Editing a nanobody against a Panacea domain protein

The target is an antitoxin SocA-like Panacea domain-containing protein from Cytophagales, possibly just one domain of it.

Target sequence: MENALAVANFFIKKSFDTGEPVTNMKLVKLVYIAHGWYLGLSGQPLLSEPVEAWKYGPVVPSVYYSFKDFGGDAIRQMATGFNSNEMAPVTLTDAELVPFLEKIWEVYGQYSGIDLSAMTHQDNTPWKMVWDTQGKHTNNVIIPNDLIKEYYQKLVNAPHATQSA

Starting nanobody: QVQLQESGGGLVQAGGSLRLSCAASGNTSIIFYTGWYRQAPGKEREFVASINVLGSTNYADSVKGRFTISRDNAKNTVYLQMNSLKPEDTAVYYCAVRTYPLRPGSGPSDYWGQGTQVTVSS

Nothing here was measured: every structure and outcome is computed. Numbering runs sequentially along each chain, with no antibody scheme.

The nanobody starts with all three CDR loops on a largely helical site. In CDR1, the S29 and I31 backbones hydrogen-bond to target K103, and F32 rests on target W37, I104 and V107. CDR2 covers the region around target L41 and F100. In CDR3, Y100 lies against target W37, L155 and V156, while L102 reaches target Y108, Y111 and M119.

Each round edits the nanobody and is compared with the reference, the best design so far.

Round 1. Y33A shortens a CDR1 tyrosine that only grazes target H160. Is binding diminished in this variant?

Prediction: No, it is enhanced, and Y33A enters the reference. A33 makes no lasting contact. Binder S29 gains contact with target E106, while binder Y100 loses its hydrogen bond to target V156. The ring appears dispensable, though these contacts do not clearly explain the gain.

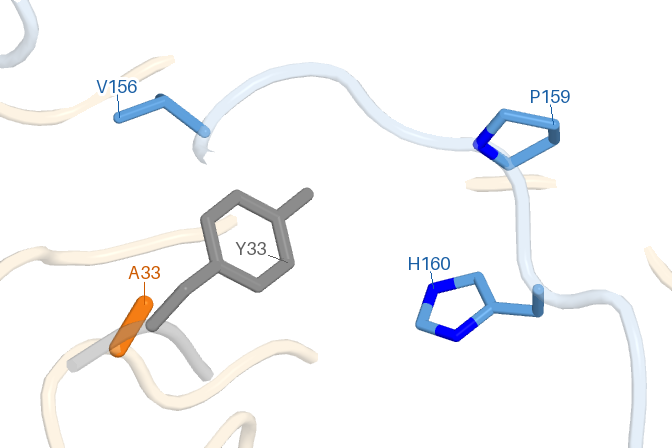
Y33A near target V156, P159 and H160, with the old side chain gray, the new one orange and target residues blue. Here and below, any dashes link polar atoms that lie close in one sampled model; the text follows the consensus of the predictions, so the two can differ.

Round 2. I31N+N52I changes a CDR1 residue whose backbone bonds to target K103 and a CDR2 residue resting on target L41. Should the pair be kept for affinity maturation?

Prediction: No, it seems to undermine binding severely. The variant has no reliable placement on the target. Exchanging polar and hydrophobic character at these positions may unsettle the loops, but neither edit can be singled out.

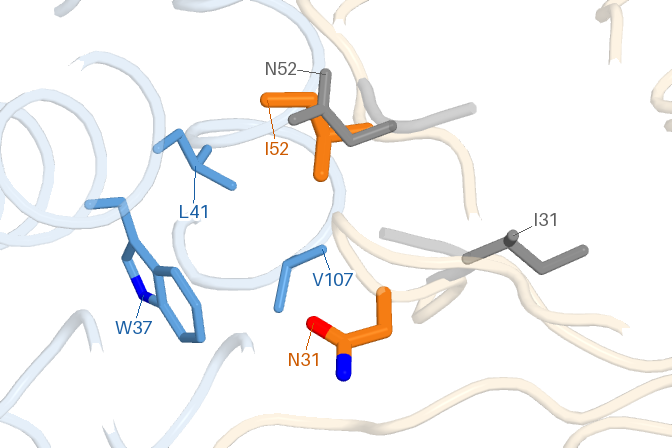
I31N+N52I with target W37, L41 and V107.

Round 3. I31E puts an acid where the binder's backbone hydrogen-bonds to target K103. Does the variant lose affinity?

Prediction: Yes, affinity is lost. E31 finds no stable partner, even in that lysine. Both CDR1 bonds to K103 disappear, and binder Y37 leaves target H160. Isoleucine may help shape the loop so that its backbone meets the lysine.

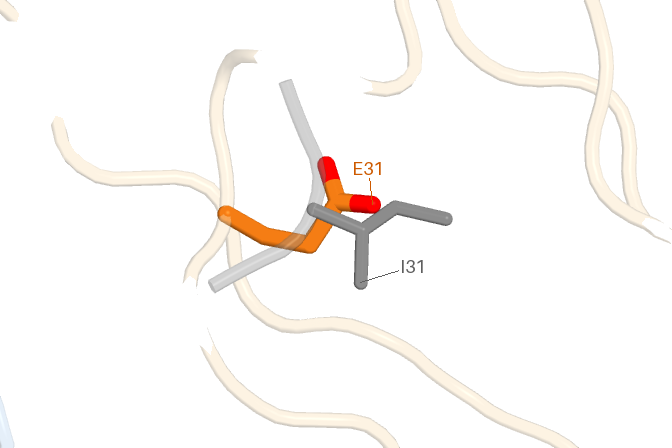
I31E, with no target residue near enough to be drawn.

Round 4. Suppose F32Y+N52H+Y100D were introduced. F32 touches target W37 and V107, N52 touches target L41, and Y100 touches target W37 and L155, bonding to the latter's backbone. What would happen to binding?

Prediction: It would probably weaken sharply. No dependable binding geometry emerges. Placing an aspartate against a hydrophobic surface is a plausible cause, although the three edits are not separated here.

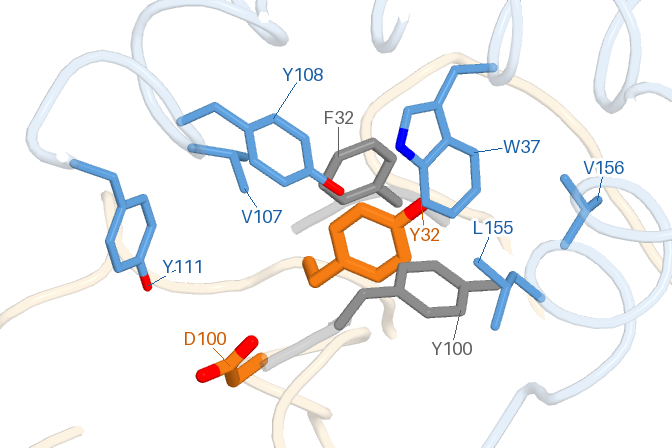
F32Y and Y100D with target W37, V107, Y108, L155 and V156.

Round 5. I31W+F32W+P108L enlarges I31, backbone-bonded to target K103; F32, on target W37 and V107; and P108, beside target A158. What is the impact on binding strength?

Prediction: It falls steeply, and the model cannot place the binder with confidence. Adjacent tryptophans might crowd CDR1, or losing proline might loosen CDR3; the cause remains open.

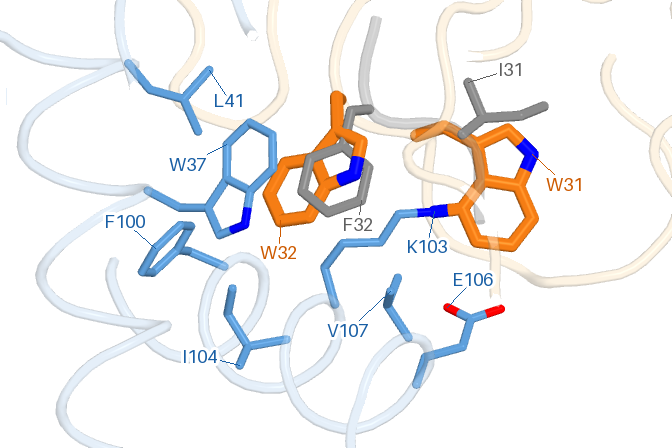
I31W and F32W with target W37, L41, K103, I104 and V107.

Round 6. I31W+Y100V+L102V alters the residue bonded to target K103, the tyrosine on target W37 and L155, and the leucine on target Y111. Is binding diminished?

Prediction: Yes, diminished. W31 merely brushes K103, and both CDR1 bonds to it are gone. V100 keeps W37 but loses L155, while V102 meets target Y108, Y111 and M119. The lost hydrogen bonds may outweigh that extra packing.

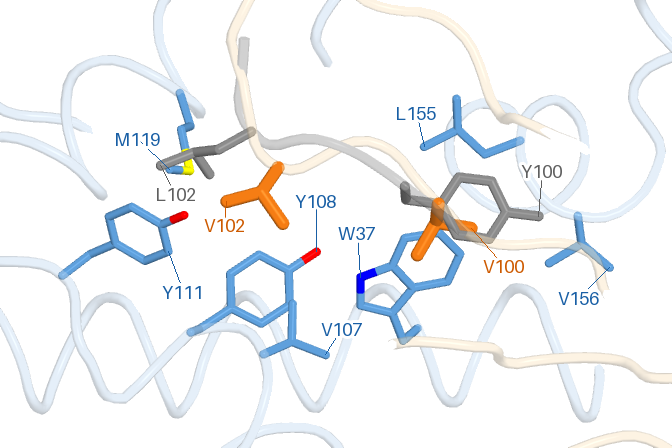
Y100V and L102V with target W37, Y108, Y111, M119 and L155.

Round 7. F32W+L102I+P104W replaces residues that respectively touch target W37 and V107, touch target Y111, and skim target Q122. Should it go forward?

Prediction: No, it seems to undermine binding. Yet W32 adds target L41, K103 and I104, I102 keeps Y111, and W104 reaches target A118. The contacts do not account for the decline, so broader contact need not mean better fit.

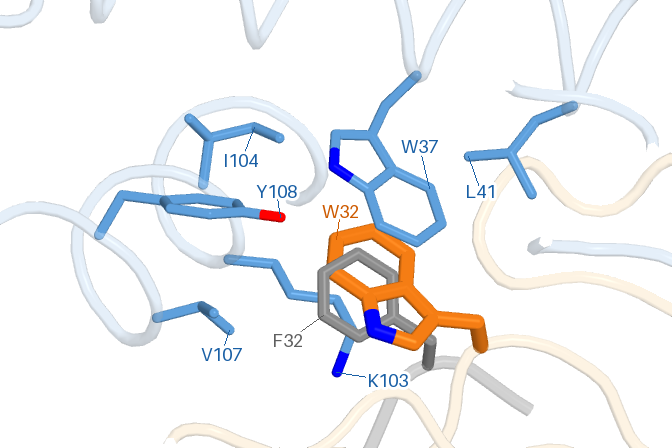
F32W with target W37, L41, K103, I104 and V107.

Round 8. R98T+L102F changes an arginine that hydrogen-bonds to the backbone of target V156 and A158, and the leucine on target Y111. Does the variant lose affinity?

Prediction: Yes, it does. F102 stays on Y111, but T98 scarcely reaches target L155, and binder Y37 loses target H160. Threonine is probably too short to replace arginine's bonds to backbone carbonyls, though L102F may also contribute.

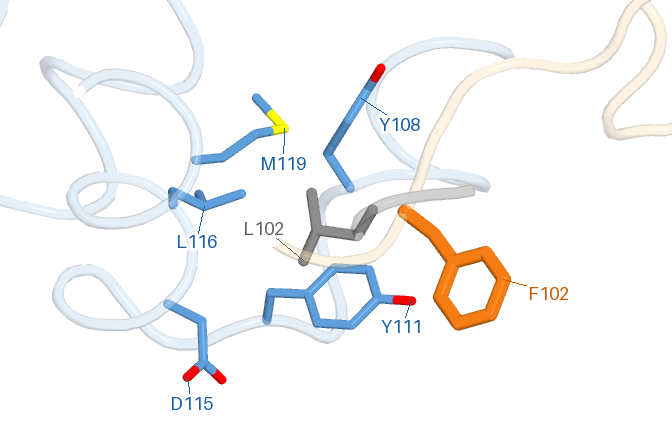
L102F with target Y108, Y111, L116 and M119.

Round 9. Suppose F32Y+S56V were introduced. F32 sits on target W37 and V107, while S56 has no regular target partner. What would happen to binding?

Prediction: It would likely improve, so both edits join the reference. The binder shifts: Y32 contacts target W37, L41 and V156 and hydrogen-bonds to the L155 backbone, while V56 brushes L41. Binder T28 takes over I31's bond to target K103, Y100 trades target L155 for V107, and L102 leaves target Y111. A ring with a polar tip plausibly suits this hydrophobic patch edged by backbone, though S56V may share the credit.

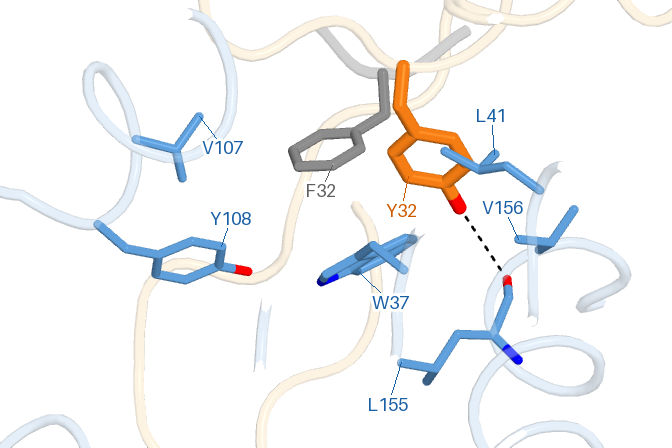
F32Y with target W37, L41, L155 and V156.

Round 10. T28R+S29G+Y32H changes T28, backbone-bonded to target K103; S29, against target E106; and Y32, on target W37, L41 and V156 and bonded to L155. What is the impact on binding strength?

Prediction: It decreases greatly. The binder sits differently, with R28 holding nothing and G29 grazing target Y111. H32 touches W37 and L155 and hydrogen-bonds to target Y108. Changing several CDR1 anchors together probably dislodges the loop.

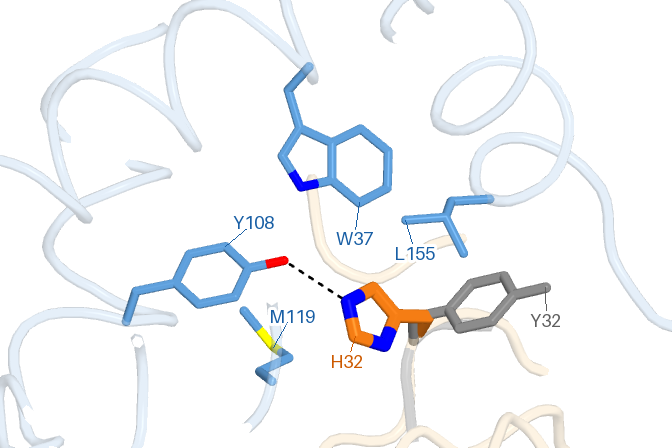
Y32H with target W37, Y108, M119 and L155, the old binder overlaid on the new pose.

Round 11. Y100L+P108M replaces the tyrosine on target W37, I104, V107 and Y108 and the proline on target L155. Is binding diminished?

Prediction: Yes, greatly. L100 touches target W37, K103 and V107, and M108 keeps L155. Despite small gains at binder I31 and V53, Y32 loses its hydrogen bond and P104 leaves target A118 and Q122. The aromatic ring, the rigid proline or both may hold CDR3 in place.

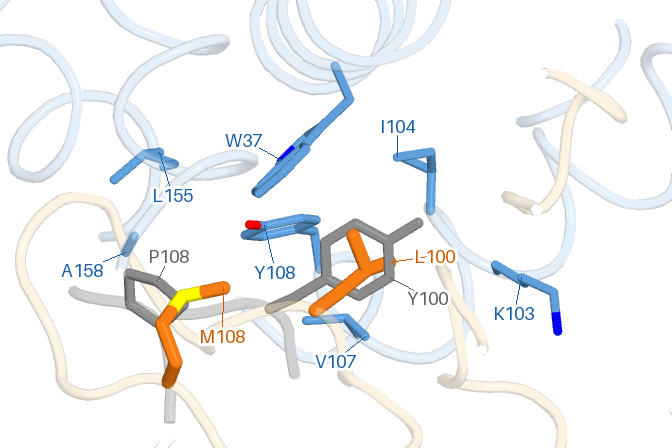
Y100L+P108M with target W37, I104, V107, Y108 and L155.

Round 12. S29D+G107P changes the serine against target E106 and a CDR3 glycine with no persistent contact. Should the pair be kept?

Prediction: Yes, it seems to boost binding, and the reference takes both. D29's backbone bonds to target K103, although its charge lies unfavorably near E106. P107 brushes target L155, binder V53 gains target F100, and Y32's bond moves to target V156. Binder R98 loses its bond to target P159, and Y100 leaves target Y108. The K103 bond or a stiffer CDR3 could explain the gain.

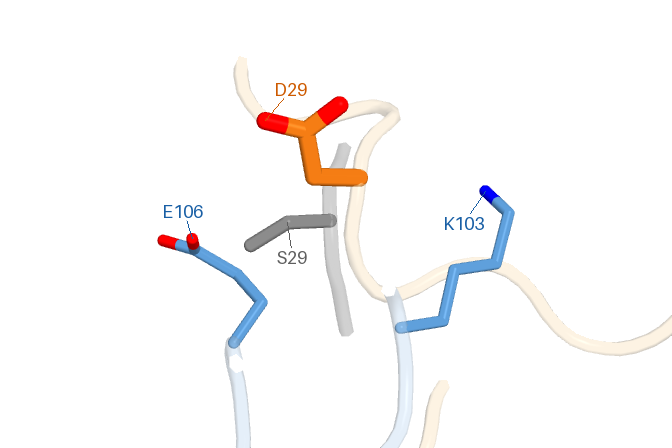
S29D with target K103 and E106.

Round 13. V53S makes a CDR2 residue resting on target F100 and K103 smaller and polar. Does the variant lose affinity?

Prediction: No, affinity is roughly preserved, and the reference stands. S53 keeps only K103, while the backbone of binder P101 gains a hydrogen bond to target Y108. Valine's contact with F100 appears expendable.

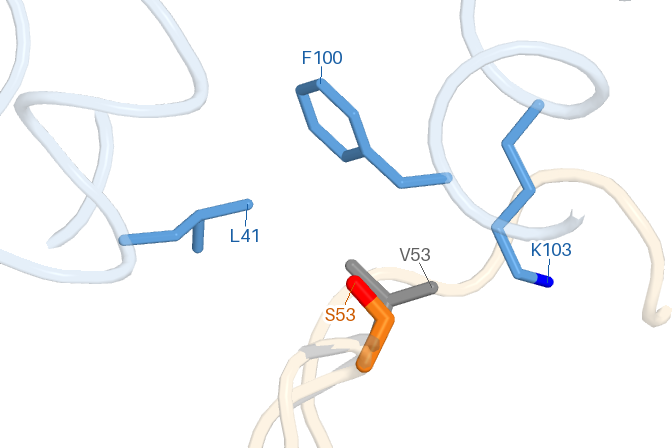
V53S with target L41, F100 and K103.

Round 14. Suppose V53S+G55S+D110L were introduced. V53 touches target F100 and K103, G55 has no firm contact, and D110 touches and hydrogen-bonds to target H160. What would happen to binding?

Prediction: It would likely improve, and all three enter the reference. L110 lies on target P159 and pairs backbone to backbone with target H160 and T162. Binder R98, P104 and P107 gain target P159, L116 and H160 respectively, while T28 and Y37 lose their hydrogen bonds. Since V53S alone is neutral and S55 stays off the target, leucine settling against P159 is the likeliest explanation.

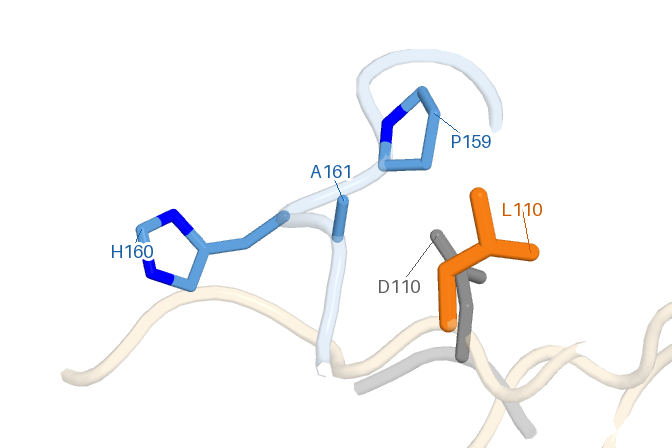
D110L with target P159, H160 and A161.

Round 15. T99V+L110D changes a threonine with no steady partner and the leucine lying along target P159, H160 and T162. What is the impact on binding strength?

Prediction: It decreases, so the reference stays. V99 remains off the target, and D110 returns to H160 without the backbone pairing. Binder T28, Y37 and R98 recover hydrogen bonds, but the previous round's added packing disappears. This supports leucine at 110, although T99V is not tested alone.

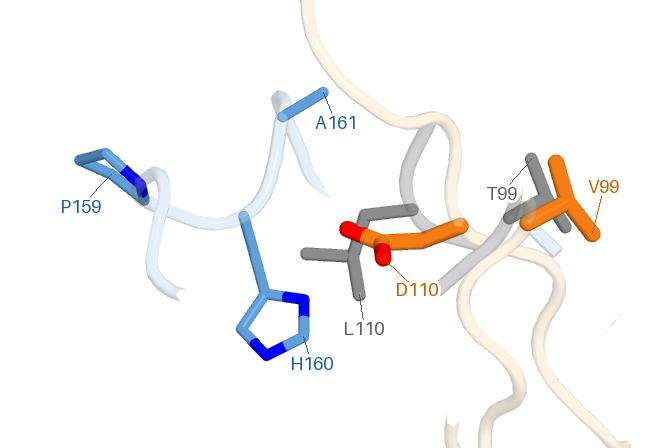
T99V+L110D with target P159, H160 and A161.

The best design comes from round 14 and carries S29D+F32Y+Y33A+V53S+G55S+S56V+G107P+D110L. It is predicted to bind far better than the start, with a confidently modelled interface.

Final nanobody: QVQLQESGGGLVQAGGSLRLSCAASGNTDIIYATGWYRQAPGKEREFVASINSLSVTNYADSVKGRFTISRDNAKNTVYLQMNSLKPEDTAVYYCAVRTYPLRPGSPPSLYWGQGTQVTVSS

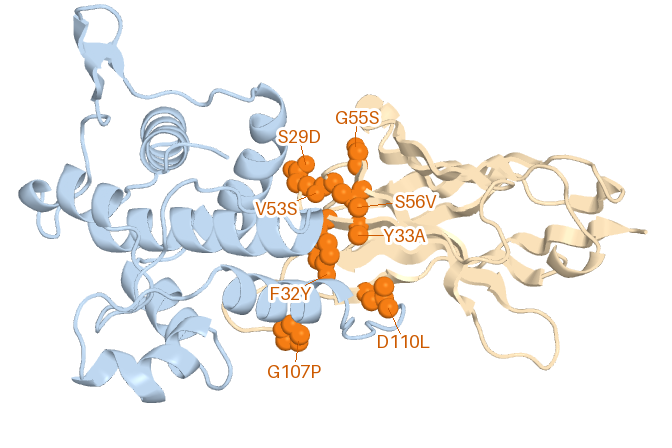
The final complex, with the target pale blue, the binder pale orange and side chains that differ from the start as orange spheres.

For this target, the predictions favor tyrosines at binder positions 32 and 100, covering the hydrophobic surface around target W37, with Y32 also bonding to the backbone near V156. They favor a CDR1 backbone that meets target K103, with isoleucine retained at 31. N52 and L54 hold the target's L41 region, while position 53 accepts valine or serine and alanine suits 33.

In CDR3, the favored arrangement has a long hydrogen-bond donor, R98, reaching the backbone of target V156 and N157, and a hydrophobic L110 on target P159, with backbone pairing to H160 and T162. Binder L102 and P104 meet target Y111, and prolines 107 and 108 lie along target H160.

The predictions argue against glutamate at 31. Less certainly, because the edits come in combinations, they discourage tryptophan at 31 or 32, histidine at 32, nonaromatic residues at 100, aspartate at 110, and replacing N52, R98, L102 or P108.